The target is an RCK C-terminal domain-containing protein from Bacillus thuringiensis, possibly just one domain of it. The binding site combines helical surfaces with neighbouring loops and mixes hydrophobic and charged side chains. Every structure and binding effect described here is predicted by computer; none is measured in a laboratory.

Target sequence: MSIFLGLVEPKALETIEMVFKGITIECFKVKNKALAAEKTIGQLEIRKIYNVTVIAIIRENMKKLFNPGPELVIEEGDMLVVPVERNEVKKLINELLSNRGD

The binder is a nanobody, which starts as: QVKLEESGGGLVQAGGSLRLSCAASGSTSSIYVIGWFRQAPGKEREFVADIWLGNGSTYYADSVKGRFTIYRDNYKNTVYLQMNSLKPEDTAVYYCNARVLRGLKKYWGQGTQVTVSS

Predicted starting complex, target first:
């Protein structure tokens, strides 16, 4: 199976999905003043706690960052590409990427 | 399962300082962020500051940067908000908020009144 889908030429990653029995690959936009903004992927500890991996980030300028390391800083306007196995993962990502006041 | 108790509010003159405390009890090991919000009469609740308990990373609203400092006690489940150079505009009820990662639950304290007089 090729996990090459939305990483090759994503223009609107939220419309590109790959369904792999119980797993969807979704993208999430980092909103203004999000909890995750200006933190590194490692600082979110989402891999440790939820076994969640960010497989790509699309910057607002459309630069594609594949397989980002834990030191990569998440910026407002980023699109995070995440395999979602459980609804809890989707809720977690939405919580981290939403405005702090929401 | 998590209880938050705020303290340290009161009346203070402009330019003064207060330190708010948020003591967490119950199932506290699962808390990943503790923060402060405030609500002035007739206004919406607004974010003030928060701290990630795992790595100590802090974040502040623009209106309080340089005047307020959030920090935690290493041996207690208590987070502090040191408020310096207080202005009448800081007058509000201050609420502690705890975010629990597992289950994505949020807990609120009852609030503590801060009043800054001219």
């Amino acid at each position: 199976m090729s996990i090459f889908l939305g990483l090759v030429e994503p223009k609107a990653l939220e419309t590109i999905e790959m369904v792999f029995k119980g797993i969807t690959i979704e993208c999430f936009k980092v909103k203004n003043k999000a909890l995750a903004a200006e933190k590194t992927i490692g600082q979110l500890e989402i891999r440790k706690i939820y076994n969640v991996t960010v497989i790509a980030i699309i910057r607002e300028n459309m630069k594609k960052l594949f397989n980002p390391g834990p030191e990569l800083v998440i910026e407002e306007g980023d699109m995070l590409v995440v395999p979602v196995e459980r609804n809890e993962v989707k809720k977690l990502i939405n919580e981290l990427l939403s405005n702090r006041g929401d | 399962q998590v209880k938050l108790e705020e303290s340290g509010g009161g009346l203070v003159q402009a330019g003064g300082s207060l330190r708010l405390s948020c003591a967490a009890s119950g199932s506290t090991s699962s808390i990943y962020v503790i923060g402060w919000f405030r609500q002035a009469p007739g206004k919406e609740r607004e974010f003030v500051a928060d701290i990630w308990l795992g790595n100590g990373s802090t974040y502040y609203a623009d209106s309080v940067k340089g005047r307020f400092t959030i920090y935690r006690d290493n041996y207690k489940n208590t987070v502090y908000l040191q408020m310096n150079s207080l202005k009448p505009e800081d007058t509000a009820v201050y609420y502690c908020n705890a975010r629990v990662l597992r289950g994505l639950k949020k807990y609120w304290g009852q609030g503590t009144q801060v009043t800054v007089s001219s």

Numbering runs sequentially along each chain, not by an antibody scheme. Swaps are always in the binder, and each round is compared with the parent sequence, the best design so far.

## Round 1

Problem: In the binder, CDR2's Y59 rests against target R100. In CDR3, L101 contacts target I49, Y50 and L92, and L104 meets target K91 and L92. Does Y59Q/L101F/L104V make a better binder?

Solution: No, a worse one is predicted. No reliable pose emerges, and the blame cannot be divided among the swaps.

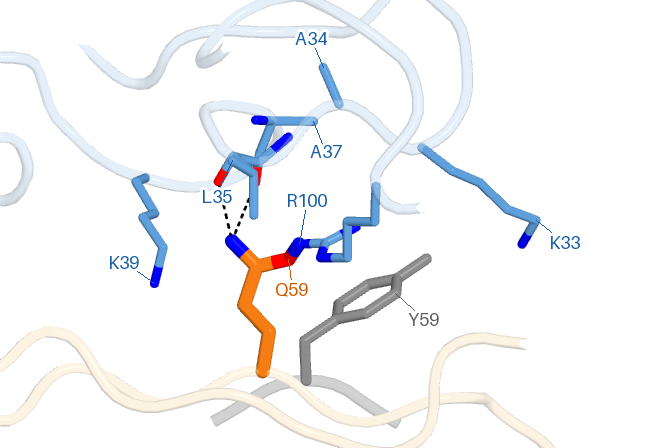
Y59Q near target K33, K39 and R100, with the old side chain gray, the new one orange and target residues blue. The close-ups each come from a single predicted structure, whose polar contacts are dashed; only those that persist from model to model count as bonds in the text.

## Round 2

Problem: CDR3's R99 touches target L35, forms a salt bridge with E95 and hydrogen-bonds to the backbone of R100. What is the binding outcome of R99I?

Solution: A predicted reduction, with no dependable pose. Isoleucine has neither arginine's reach nor its charge, so the missing polar links are the likely cause.

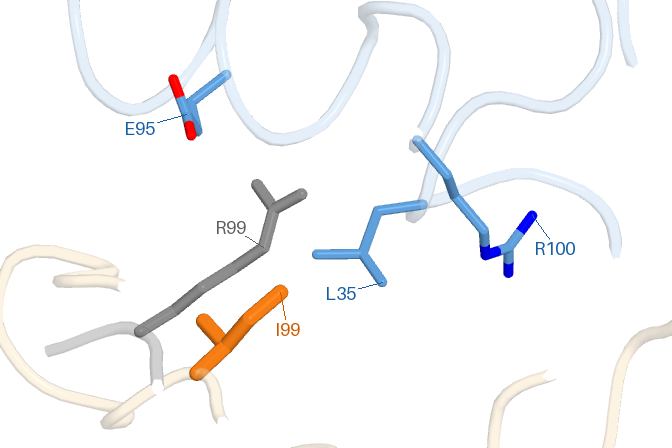
R99I beside target L35, E95 and R100.

## Round 3

Problem: Binder L101 lies against target I49, Y50 and L92, and its backbone hydrogen-bonds to Y50. Does the L101F variant lose affinity?

Solution: No, predicted affinity is about the same. Phenylalanine keeps those contacts, apparently doing the same hydrophobic job. The parent sequence stays.

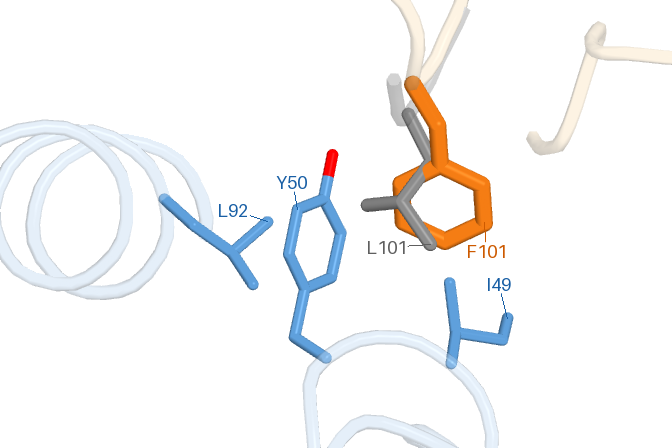
L101F with target I49, Y50 and L92.

## Round 4

Problem: CDR2's G54 grazes target E45, while binder Y59 meets target R100 and L101 occupies the I49, Y50 and L92 patch. Does G54D/Y59W/L101A give a better or a worse binder?

Solution: A worse binder is predicted, and its placement is uncertain. An acid near target E45, a bulkier ring or a shrunken hydrophobic side chain could each contribute.

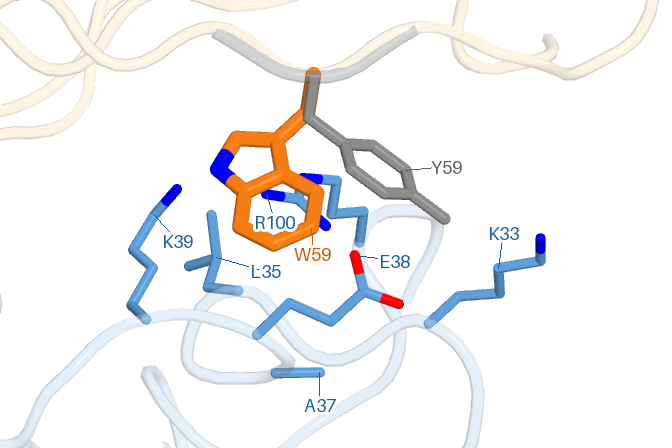
Y59W, laid onto the parent's pose, near target K33, K39 and R100.

## Round 5

Problem: In CDR2, D50 forms a salt bridge with target R100 and S57 hydrogen-bonds to target K39. Binder L101 covers its hydrophobic patch. Does D50G/S57A/L101M improve the binder?

Solution: No, it is predicted to be worse, without a trustworthy pose. Removing the acid and the hydroxyl may cost polar bonds, though no swap is isolated.

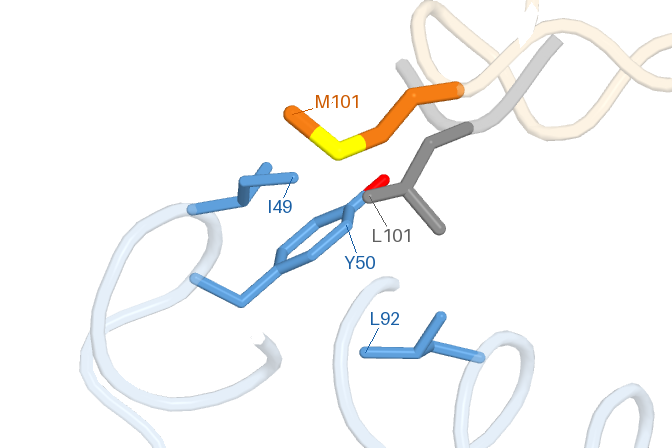
L101M, laid onto the parent's pose, with target I49, Y50 and L92.

## Round 6

Problem: CDR1's Y32 only brushes target L35, E95 and L96, while binder D50 and Y59 both engage target R100. How does Y32M/D50E/Y59N affect binding?

Solution: Predicted binding falls, and the pose is unresolved. Glutamate keeps the charge, but its extra length or either accompanying swap could be responsible.

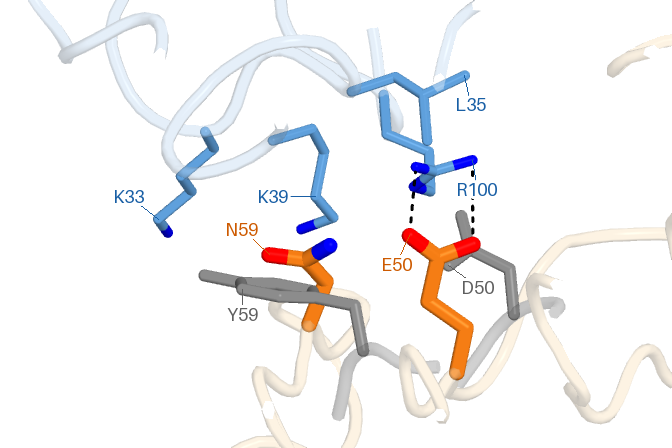
Y59N and D50E near target K33, L35, K39 and R100.

## Round 7

Problem: The ring of binder Y59 leans on target R100. Does Y59E lose affinity?

Solution: Yes, the model predicts a loss and cannot place the binder confidently. An acid might seem a good partner for arginine, but the result suggests that tyrosine's broad, flat face matters more here.

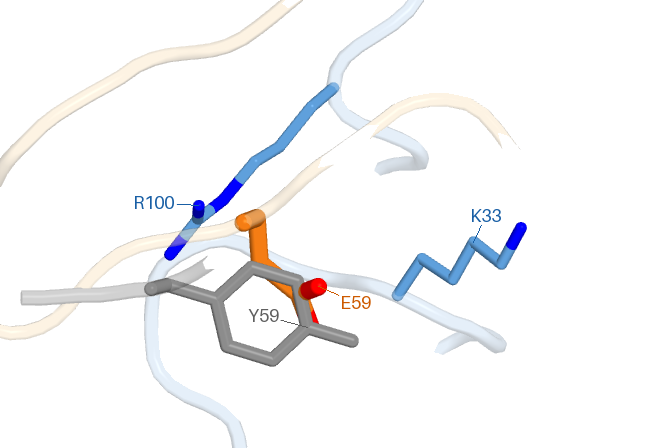
Y59E with target K33 and R100.

## Round 8

Problem: Binder D50 sits against target R100 and pairs with its charge. Is D50S better or worse?

Solution: Worse, by prediction, with no convincing pose. Short, neutral serine cannot make the salt bridge, which probably helps anchor the complex.

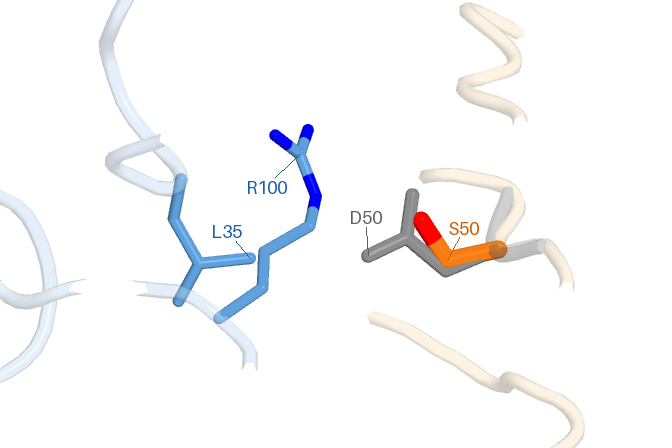
D50S, laid onto the parent's pose, near target L35 and R100.

## Round 9

Problem: Binder G54 skims target E45, Y59 adjoins target R100, and L101 meets target I49, Y50 and L92. Does G54D/Y59L/L101A make a better binder?

Solution: No, the prediction is worse and the pose unreliable. Round 4 shares G54D/L101A, so that pair may be at fault, but both variants also lack Y59.

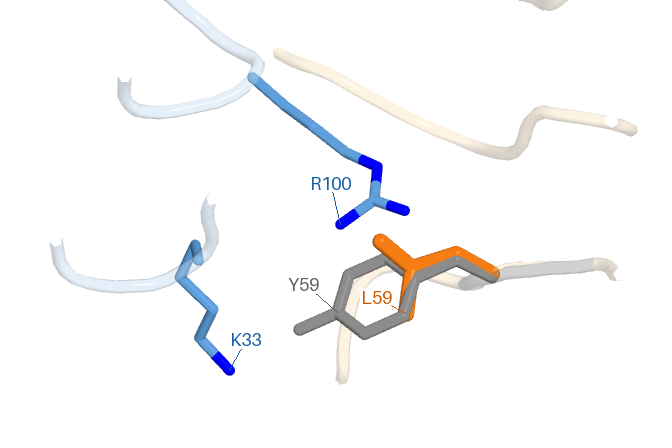
Y59L, laid onto the parent's pose, with target K33 and R100.

## Round 10

Problem: CDR3's K106 forms a salt bridge with target E95. Binder G54 lies at the edge of target E45, and Y59 against R100. What comes of G54N/Y59E/K106Y?

Solution: A computed reduction, with no settled pose. Y59E is unfavorable alone, so this says little about the other swaps, although tyrosine cannot replace lysine's charge.

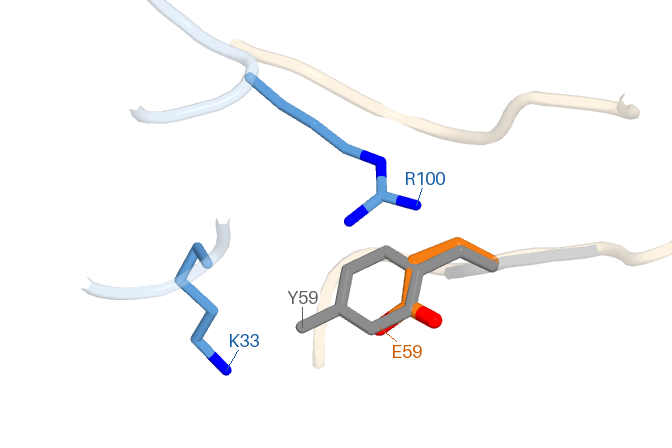
Y59E, laid onto the parent's pose, beside target K33 and R100.

## Round 11

Problem: Binder L104 nestles against target K91 and L92. Does L104Y lose affinity?

Solution: Yes, predicted affinity drops, and no clear pose is found. Tyrosine may be too bulky for this spot against the target helix.

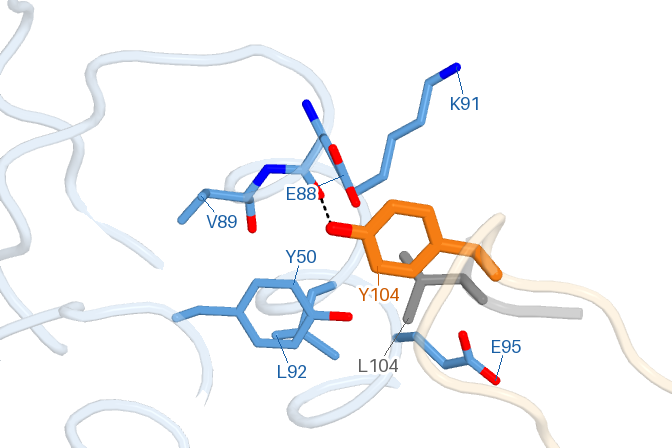
L104Y near target Y50, K91, L92 and E95.

## Round 12

Problem: Binder Y32 lightly touches target L35, E95 and L96, its CDR1 neighbour I34 has no consistent target contact, and L104 meets target K91 and L92. Does Y32N/I34M/L104V give a better or a worse binder?

Solution: A far better binder is predicted, and it becomes the parent sequence. V104 contacts target K91 and E95, N32 grazes E45 and I49, and M34 still has no stable target partner.

Elsewhere, binder W52 gains contact with target Q43, S57 now presses against target K39, and the backbone of binder T58 hydrogen-bonds to that lysine. Binder L101 no longer lies against target Y50. Smaller side chains at 32 and 104 may let the binder reseat, but no single swap can be credited.

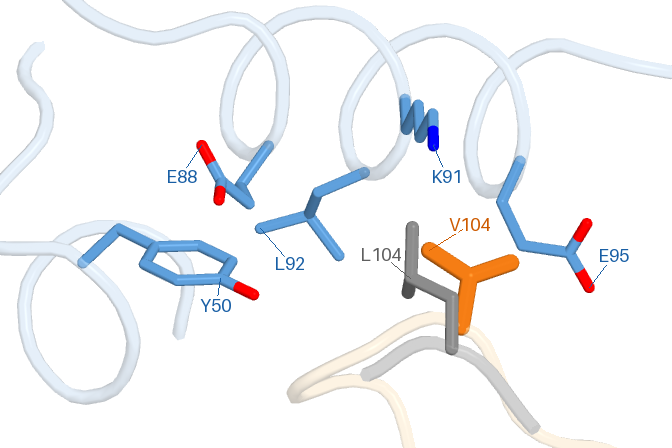
L104V with target Y50, K91, L92 and E95.

## Round 13

Problem: In the new parent sequence, L101 touches target I49, L92 and L96. Does L101F make a better binder here?

Solution: Yes, it is predicted to, and it is carried forward. F101 contacts target L44, E45, L92 and L96. Binder W52 leaves target L44 and L96 and gains A36, Y59 gains target K33, and N55 stops resting against target Q43.

The ring seems to take over hydrophobic surface from W52. Since the same swap is neutral in round 3, its benefit probably depends on the fit created in round 12.

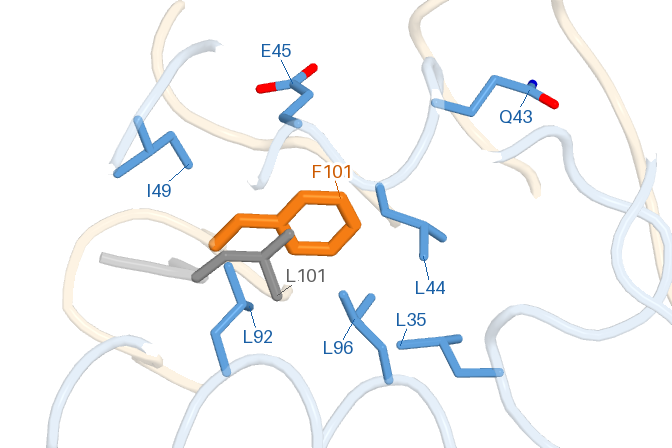
L101F among target L44, E45, I49, L92 and L96.

## Round 14

Problem: Binder R99 and K106 both form salt bridges with target E95, and R99 also engages target L35 and R100. F101 covers target L44, E45, L92 and L96. What is the outcome of R99V/F101L/K106Y?

Solution: A large predicted reduction, with no credible pose. Reversing round 13 probably contributes, as does removing the positive charges facing E95, in keeping with round 2.

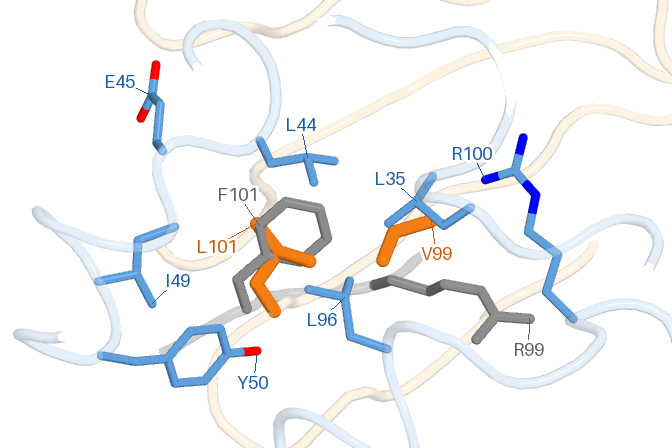
F101L and R99V near target L35, L44, L96 and R100.

## Round 15

Problem: Binder Y59 now contacts both K33 and R100 of the target. Does Y59Q lose affinity?

Solution: Yes, the predicted loss is large, and the pose becomes uncertain. Like glutamate earlier, glutamine presumably cannot supply the flat surface on which these long basic side chains rest.

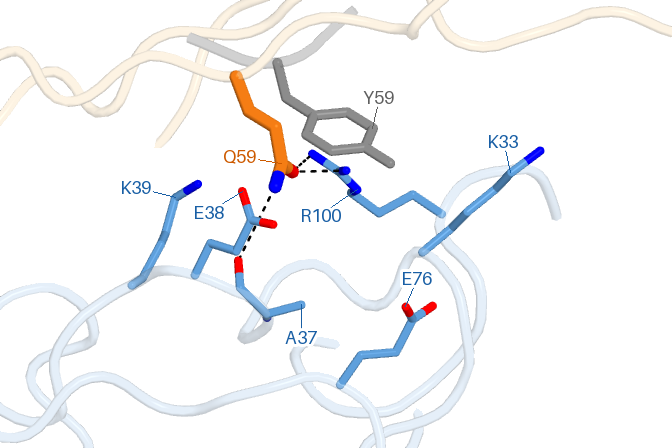
Y59Q near target K33, K39 and R100.

## Round 16

Problem: Binder V104 fits against target K91, L92 and E95. Is V104G better or worse?

Solution: Far worse, according to the model. Glycine only skims target E95. Binder W52 slips from target A36 and Q43 back to L44 and L96, N55 again rests on target Q43, and N32 loses a hydrogen bond to target E45. Valine probably braces the whole arrangement. With tyrosine also disfavored, this position appears to need moderate bulk.

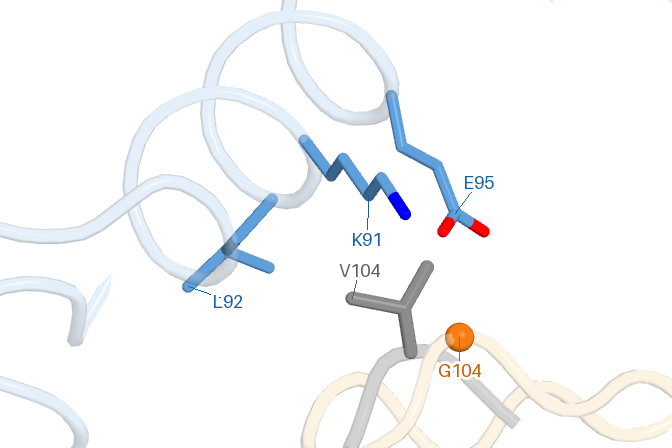
V104G with target K91, L92 and E95.

## Round 17

Problem: Binder Y59 contacts target K33 and R100, F101 covers target L44, E45, L92 and L96, and CDR3's R102 lies against target I49. Does Y59F/F101L/R102S make a better binder?

Solution: No, a far worse one is predicted. F59 keeps target R100 but trades K33 for E38. L101 retains only a backbone hydrogen bond, to target Y50, and S102 just brushes target I49 and L92. Binder W52 moves from target L35 and A36 to L44 and L96, N55 bonds to the backbone of target Q43, and N32 loses its bond to target E45. Weaker CDR3 packing is a plausible cause, but the swaps cannot be separated.

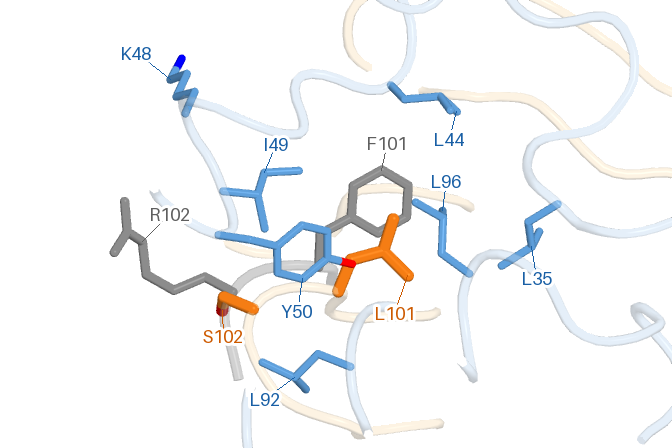
F101L and R102S near target L44, I49, Y50, L92 and L96.

## What the target wants

The best design comes from round 13 and carries Y32N/I34M/L101F/L104V. It is predicted to bind far better than the start, with moderate confidence in its interface.

Final sequence: QVKLEESGGGLVQAGGSLRLSCAASGSTSSINVMGWFRQAPGKEREFVADIWLGNGSTYYADSVKGRFTIYRDNYKNTVYLQMNSLKPEDTAVYYCNARVFRGVKKYWGQGTQVTVSS

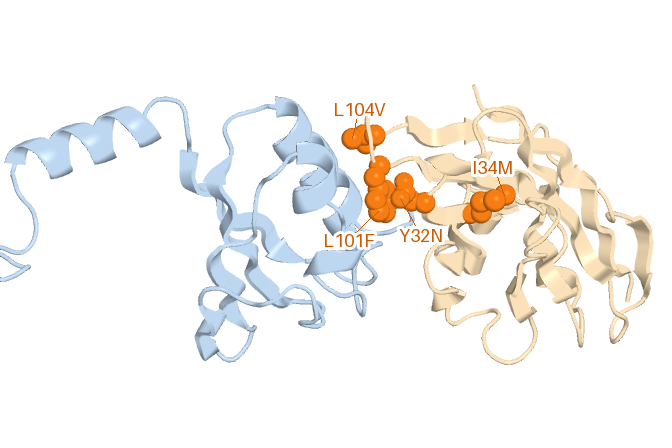
The final complex, with the target pale blue, the binder pale orange and side chains that differ from the start as orange spheres.

Around target R100, the predictions favor aspartate at binder position 50 and tyrosine at 59, alongside framework F47. Facing target E95, they favor arginine at 99. Lysine at 106 shares that partner, though it is never changed alone.

On the hydrophobic surface around target L44, L92 and L96, they favor phenylalanine at 101, given the round 12 swaps, and compact valine at 104 in company with N32 and M34. Binder W52 covers target L35, A36, K39 and Q43, and R102 covers I49. Polar links join binder N32 to target E45, N55 to Q43, S57 to K39 and framework D62 to K33, but their individual worth is untested.

The predictions argue against removing the charge at 50 or 99, replacing the ring at 59 with a flexible polar side chain, and putting either a bulky ring or glycine at 104.